The target is the ribonuclease P protein component from Selenomonadaceae.

Target sequence: MNKLRYTLPRARMIKRRGDFQLVYHKGRSVPGRRMILYVLRDPRVAGKVGFAAGKKLGCAAVRSRTKRLMREAYRLMQHDLRQDVGILLVGRAGLAACKMQDAADELRNLARRAKILAAGRTARAEEQL

Starting nanobody, numbered sequentially along the chain: EVQLVESGGGVVQPGGSLRLSCAASGFNFENKAMSWVRQAPGKGPEWVSSIDGDGGTTLYADSVKGRFTISRDNSKNTLYLQMNSLRPEDTALYYCARDLFADFLLDSKYSSQGTLVTVSS

The two are predicted to dock like this:
């Protein structure tokens, strides 16, 4: 009955410019075709996530969809990630034209390369029983 | 504090080759993805290629796939771009950037000044 929650409350979001800049400048960056992942192990941002889409990606609608795709991909896999890191996802050209599954597949690949997939994946699967 | 200094530009005939270098300092080089970006005369910046911090993943724009090879030597804090089968449309100012230049044109201090590549017969 009691299932994992896949909501993404505002408290889990990086909102302050200083926190965003901390992850961007100090974090490890891992590049993908449609997004780039930044990861920083730091108590100030642990367990938080931020999303960015630069003005060069296009109009407001393109930027909003870009952020939405990354947010949805993160939301669905958030329980598979280490909780001691802050994460920043930055969209690249062409992401707004992709399906949500493409964004999710890329995020998982980036997370694996960044070594932030949590060992607790098996425990979550057992909880879903 | 971040310094990126590129070299290796020049004039070549179509079909020729050049190798660009970018020396980096002032940040943890192996911790950051690196990119090459070019800007042709009268045009905006165009992303060319990116490489992961450990060199394990490389990405290319469709226009350069199969002709250009990005690489890095983390022991020398140096990024490279091998450009083969050069065409007149590859003529541009080439510069290196930490991460992805185009996604954060908010802070140009993370990119180099550029080295000119001219492909002309």
């Amino acid at each position: 009955m009691n299932k994992l929650r896949y909501t993404l409350p505002r408290a889990r979001m990086i909102k302050r410019r200083g926190d965003f800049q901390l992850v961007y400048h100090k974090g490890r960056s891992v590049p993908g075709r449609r997004m780039i992942l930044y990861v920083l192990r730091d108590p100030r941002v642990a367990g938080k996530v931020g999303f960015a889409a630069g003005k060069k990606l296009g109009c407001a609608a393109v930027r909003s969809r870009t952020k939405r795709l990354m947010r949805e991909a993160y939301r669905l896999m958030q329980h598979d990630l280490r909780q001691d890191v802050g994460i920043l996802l930055v969209g690249r050209a062409g992401l707004a034209a992709c399906k949500m599954q493409d964004a999710a597949d890329e995020l998982r690949n980036l997370a694996r390369r960044a070594k932030i997939l949590a060992a607790g994946r098996t425990a979550r699967a057992e909880e879903q029983l | 504090e971040v310094q990126l200094v590129e070299s290796g530009g020049g004039v070549v005939q179509p079909g020729g080759s050049l190798r660009l270098s970018c020396a980096a300092s002032g940040f943890n080089f192996e911790n950051k993805a690196m990119s090459w970006v070019r800007q042709a005369p009268g045009k905006g910046p165009e992303w060319v290629s990116s490489i992961d911090g450990d060199g394990g993943t490389t990405l290319y724009a469709d226009s350069v796939k199969g002709r250009f090879t990005i690489s890095r030597d983390n022991s020398k804090n140096t990024l490279y771009l091998q450009m083969n089968s050069l065409r007149p449309e590859d003529t541009a100012l080439y510069y290196c950037a930490r991460d992805l230049f185009a996604d954060f044109l908010l802070d140009s201090k993370y990119s180099s000044q550029g080295t000119l590549v001219t492909v002309s017969s």

All structures and binding effects described here are computed, not measured.

The first candidate carries L59Y, and the modelled interaction gets much weaker. In the starting binder, L59 rests against target P31 and G32. With tyrosine there, no reliable placement of the binder emerges, so the idea that the ring is too large for this spot remains an inference. The starting design stays the incumbent.

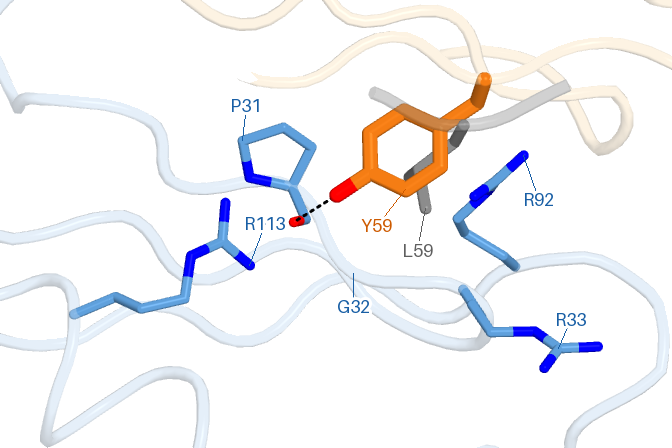
L59Y near target P31, G32 and R33, with the old side chain gray, the new one orange and target residues blue. Dashes in these pictures mark polar contacts in a single prediction; the description keeps to bonds found in a majority of the models.

The swap N31F leaves the modelled interaction essentially unchanged and is not kept. Both residues lie against target R28 and form a backbone-to-backbone hydrogen bond with target S29. That bond needs no particular side chain, which may explain the tolerance.

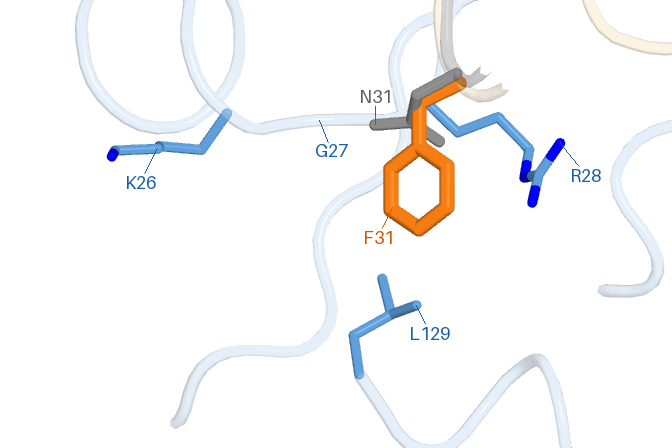
N31F beside target K26, G27 and R28.

Pairing D99S with F104V weakens the modelled interaction sharply, so neither is retained. S99 stays against target Y38 and hydrogen bonds to it, but gives up the aspartate's bond to target S29. The smaller V104 loses the phenylalanine's hydrophobic contact with target V90. Either loss could matter, and a new bond from binder R98 to target H25 evidently does not compensate.

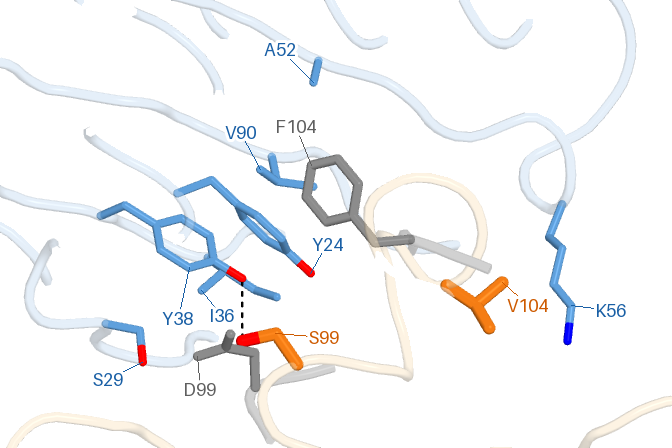
D99S and F104V with target S29, Y38 and V90.

With T58S, L100G and D103E together, the modelled interaction gets stronger, and this candidate becomes the incumbent. D103 only grazed the target, whereas the longer E103 reaches target K56, L57, R92 and A93 and hydrogen bonds to the A93 backbone. G100 surrenders the leucine's contacts with target I36 and R92, while position 58 has no steady contact in either form. Nearby, binder F101 takes up I36; elsewhere, binder D62 gains a salt bridge to target R33 and binder T57 loses its bond to target R113. The glutamate's reach is a plausible cause, but no swap is isolated.

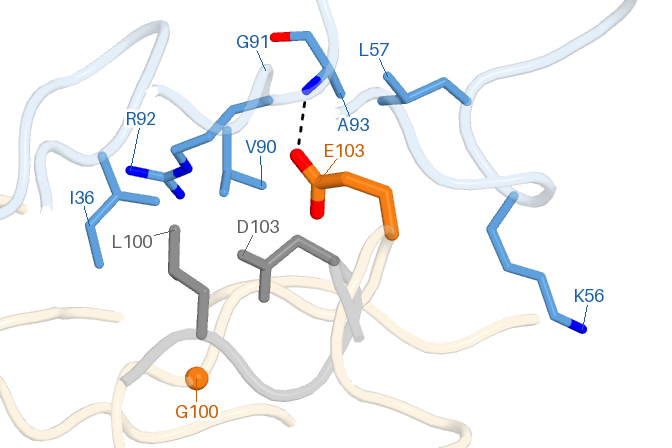
D103E and L100G among target I36, K56, L57, R92 and A93.

The next candidate combines N31T, T57Q and R98W, and its modelled interaction is far weaker than the incumbent's. W98 leans on target Y24 and H25 but lacks the arginine's hydrogen bond to the Y24 backbone. T31 drops a bond that the asparagine makes to the backbone of target K26, while Q57 preserves contact with target R113. Binder D99 also trades its bond to target S29 for one to Y24. Disturbed hydrogen bonding may be responsible, and all three swaps are discarded.

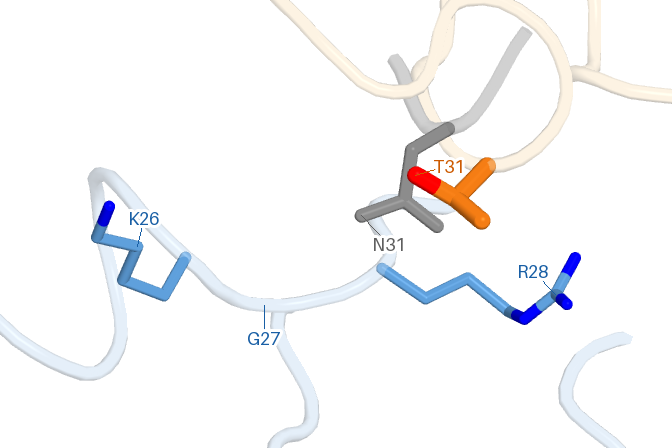
N31T next to target K26, G27 and R28.

L59I makes no appreciable difference to the modelled interaction, so leucine stays. Isoleucine keeps the contacts with target P31 and G32 and adds R33, while binder D52 and F104 slip away from target P31 and Y24, respectively. Set beside the tyrosine result, this suggests that the target loop accommodates a medium aliphatic side chain more readily than a large ring.

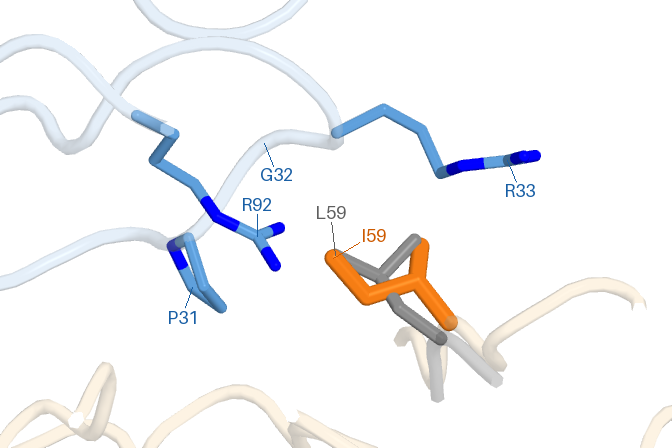
L59I alongside target P31, G32 and R33.

Under N31T and D99V, the modelled interaction becomes much weaker, and the incumbent stands. V99 touches target I36 and bonds to Y38 through its own backbone, but its nonpolar side chain cannot replace the aspartate's hydrogen bonding. The binder shifts: T31 loses the backbone pairing with target S29, and binder K32 and R98 both release the backbone of target Y24. D99 may help hold the binder in register, although its effect cannot be separated from that of N31T.

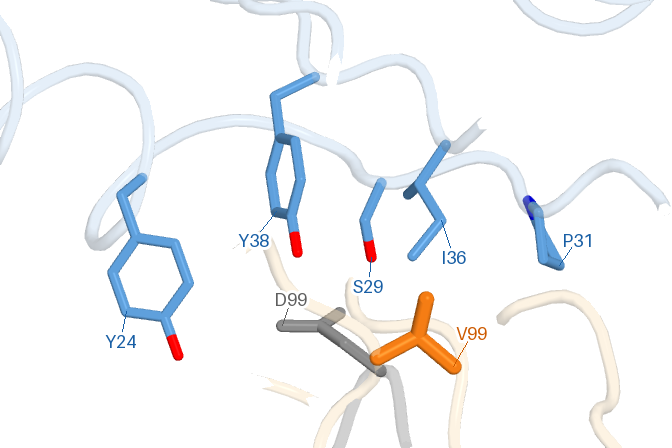
D99V with target Y24, S29, I36 and Y38.

The single swap L106D strengthens the modelled interaction and is carried forward. L106 merely brushes target K56, and D106 has no persistent partner. Elsewhere, binder W47 meets target R33 and binder F104 meets target A52, while the salt bridge from binder D62 disappears, as do the close contacts of binder F101 with target I36 and R92. These exchanges do not clearly explain the gain. An acidic residue may simply suit this lysine- and arginine-rich target better than a little-used leucine.

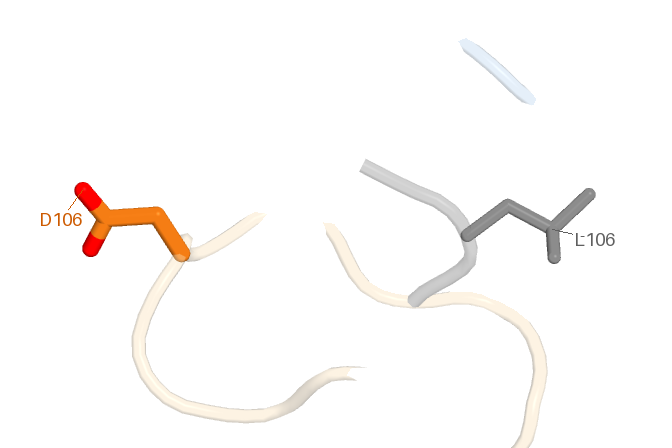
L106D, with the old binder laid onto the new pose and no target residue close enough to draw.

A candidate bearing N31L and F104Y holds the modelled interaction about level and is not adopted. L31 loses the bond to target K26 but retains the R28 contact and the backbone pairing with S29. Y104 only skims the target, where phenylalanine sat against A52 and V90. Those particular contacts therefore seem dispensable in this incumbent.

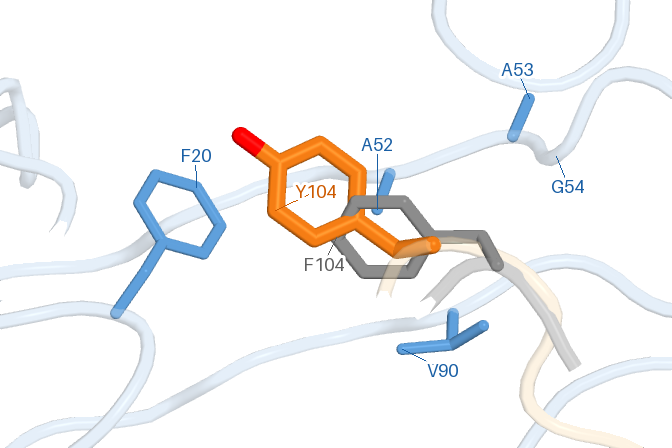
F104Y near target F20, A52, G54 and V90.

When N31F is joined by F101G, the modelled interaction grows stronger, giving a new incumbent. F31 keeps the contact with target R28 and the backbone bond to S29, though not the bond to K26. F101 was scarcely touching target R92, and glycine makes no lasting contact. Binder L59 now extends to target R33, but binder K65 also approaches that like charge. Since N31F alone was neutral earlier, removing an underused ring or freeing the loop at 101 may be what helps. The background has changed, however, and the contacts do not settle the matter.

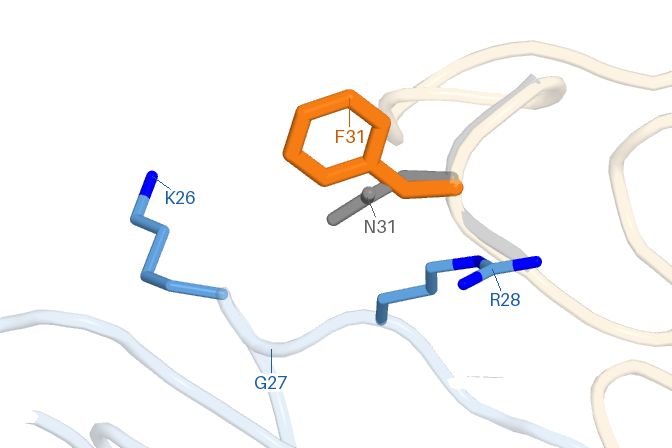
N31F shown with target K26, G27 and R28.

After K32R, the modelled interaction is about as strong as before, and lysine is retained. K32 donates hydrogen bonds to the backbone of target Y24, H25 and G27, at the end of a helix where exposed carbonyls suit a positive group. Arginine maintains the bonds to Y24 and H25 and adds contact with target Y38. Binder R98 loses its bond to Y24 here, with no evident net cost.

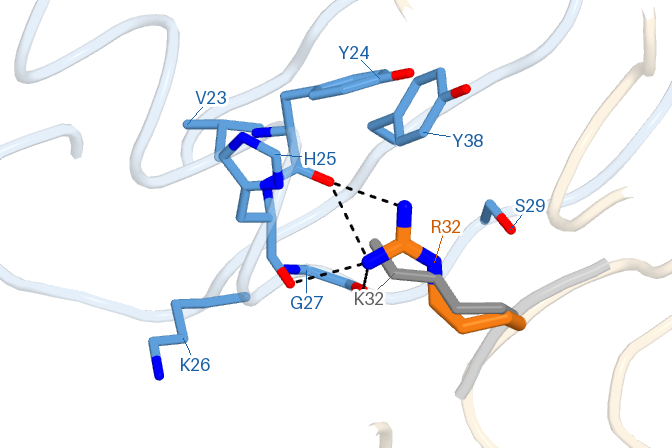
K32R among target Y24, H25, G27 and Y38.

R98H greatly weakens the modelled interaction and is rejected. Arginine reaches the backbone of target Y24, whereas the shorter, largely neutral histidine hardly meets that residue. The missing bond is unlikely to be the whole explanation, because it also vanished with K32R. The length and positive charge of R98 near the helix end may matter in themselves.

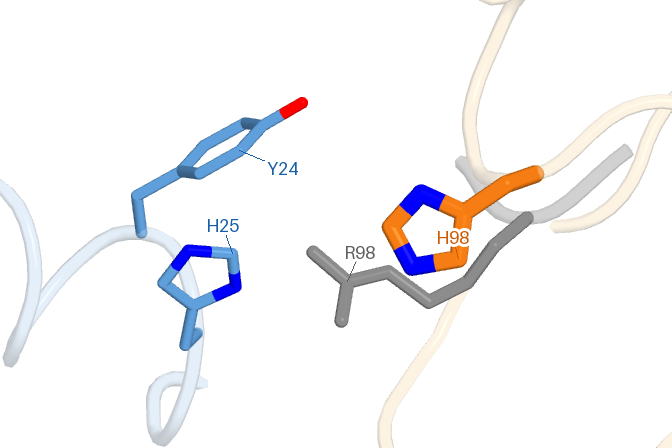
R98H beside target Y24 and H25.

Combining K32I with L105F gives a far weaker modelled interaction, leaving the incumbent in place. Isoleucine has no side-chain donor, so the bonds to the backbone of target Y24, H25 and G27 disappear, and binder D99 also lets go of target S29. F105 adds target Q21 and L88 to the leucine's contact with Y24. Loss of the lysine is the likelier cause, though the larger ring could contribute.

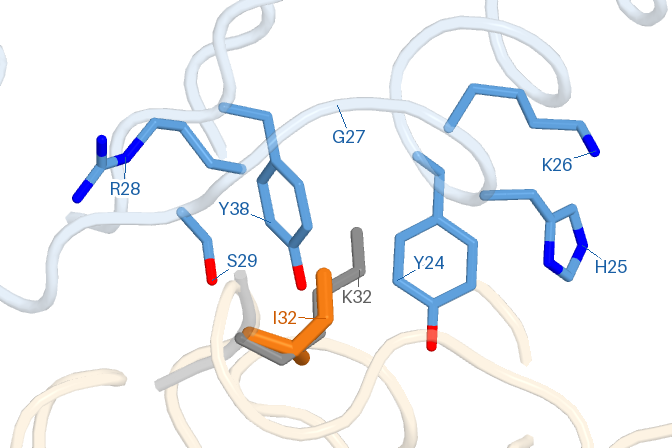
K32I with target Y24, H25, G27 and S29.

The swaps A33T, S50W and I51E together make the modelled interaction much weaker, and none is kept. T33 adds hydrogen bonding to target S29. W50 remains against target P31 but forfeits the serine's bond to target R92, and E51 loses the isoleucine's marginal contact with P31. Crowding near the proline, or a charge at a position that usually faces the nanobody core, could outweigh the added bonds.

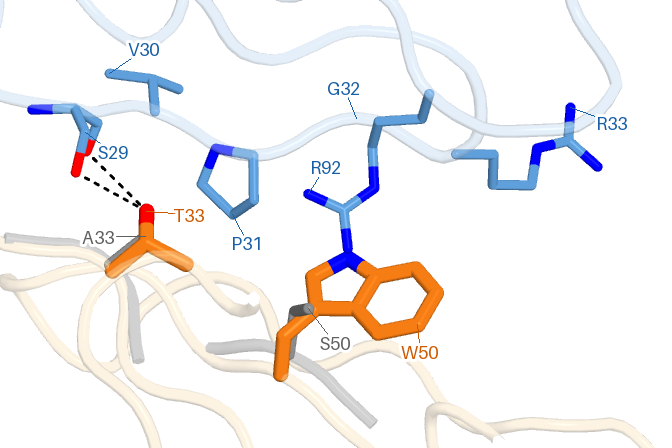
A33T and S50W around target S29, P31 and R92.

With F31L, the modelled interaction neither strengthens nor weakens noticeably, and phenylalanine remains. Leucine reproduces both the contact with target R28 and the backbone bond to S29, again suggesting that the main chain matters more here than an aromatic ring.

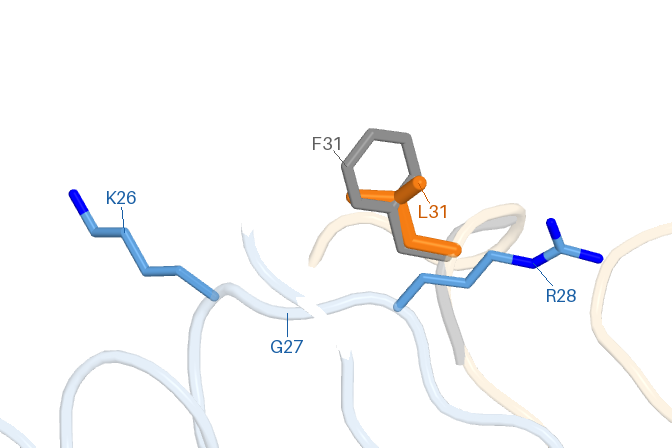
F31L near target K26, G27 and R28.

A candidate with D52P, R98W and F104E shows a weaker modelled interaction and is set aside. P52 exchanges a salt bridge with target R113 for contact with P31. W98 again lies against target Y24 and H25 without the backbone bond, and E104 abandons the phenylalanine's contact with Y24. Binder D99 also loses its bond to target S29. Any of these losses could contribute.

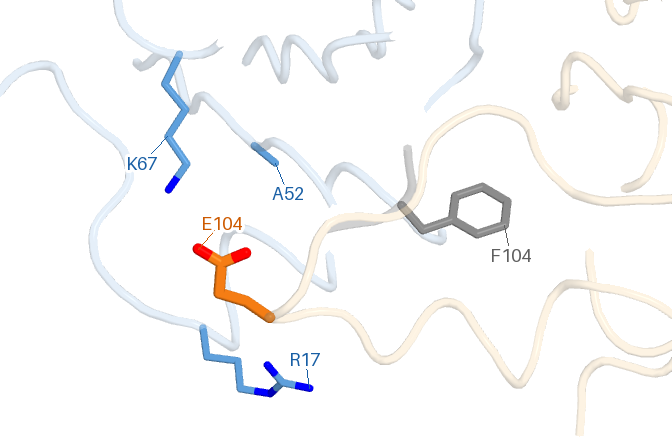
F104E with target R17, A52 and K67, the old binder laid onto the new pose.

The best design overall is the incumbent carrying N31F, T58S, L100G, F101G, D103E and L106D. Its modelled interaction is much stronger than that of the starting nanobody, and its interface is predicted with confidence.

Final sequence: EVQLVESGGGVVQPGGSLRLSCAASGFNFEFKAMSWVRQAPGKGPEWVSSIDGDGGTSLYADSVKGRFTISRDNSKNTLYLQMNSLRPEDTALYYCARDGGAEFLDDSKYSSQGTLVTVSS

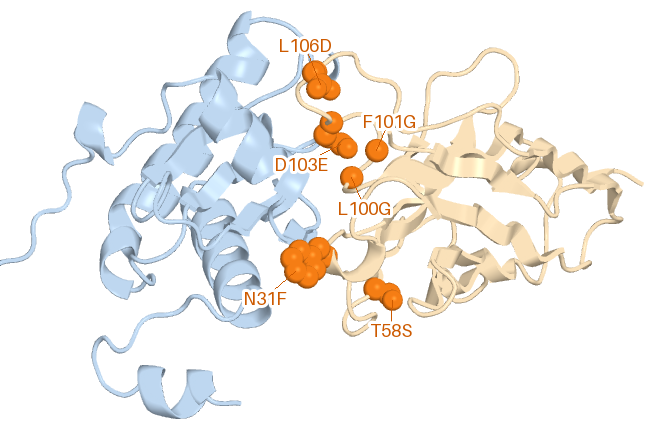
The whole final complex, with the target pale blue, the binder pale orange and side chains that differ from the start as orange spheres.

The predictions favor a binder that hydrogen bonds to the helix end and adjoining strand of the target, from Y24 to P31. They favor long, positive side chains at binder 32 and 98, facing the backbone around target Y24, and an aspartate at 99 linking target S29 and Y38. Every candidate that loses the bond from D99 to S29 has a weaker modelled interaction, although each carries several swaps. Binder 31 and 33 hold S29 through their backbones, with asparagine, phenylalanine and leucine all accepted at 31. Leucine or isoleucine suits binder 59, over target P31 and G32.

Around this core, the favored design sets acidic D52 and E103 against target R113 and R92, and gathers F104, L105 and Y110 around target Y24. It also benefits from aspartate at 106 and accommodates glycines at 100 and 101. The predictions argue most directly against tyrosine at 59 and histidine at 98. With less certainty, because the swaps come in groups, they disfavor nonpolar residues at 32 or 99, tryptophan at 98, and added bulk or charge at 33, 50 and 51.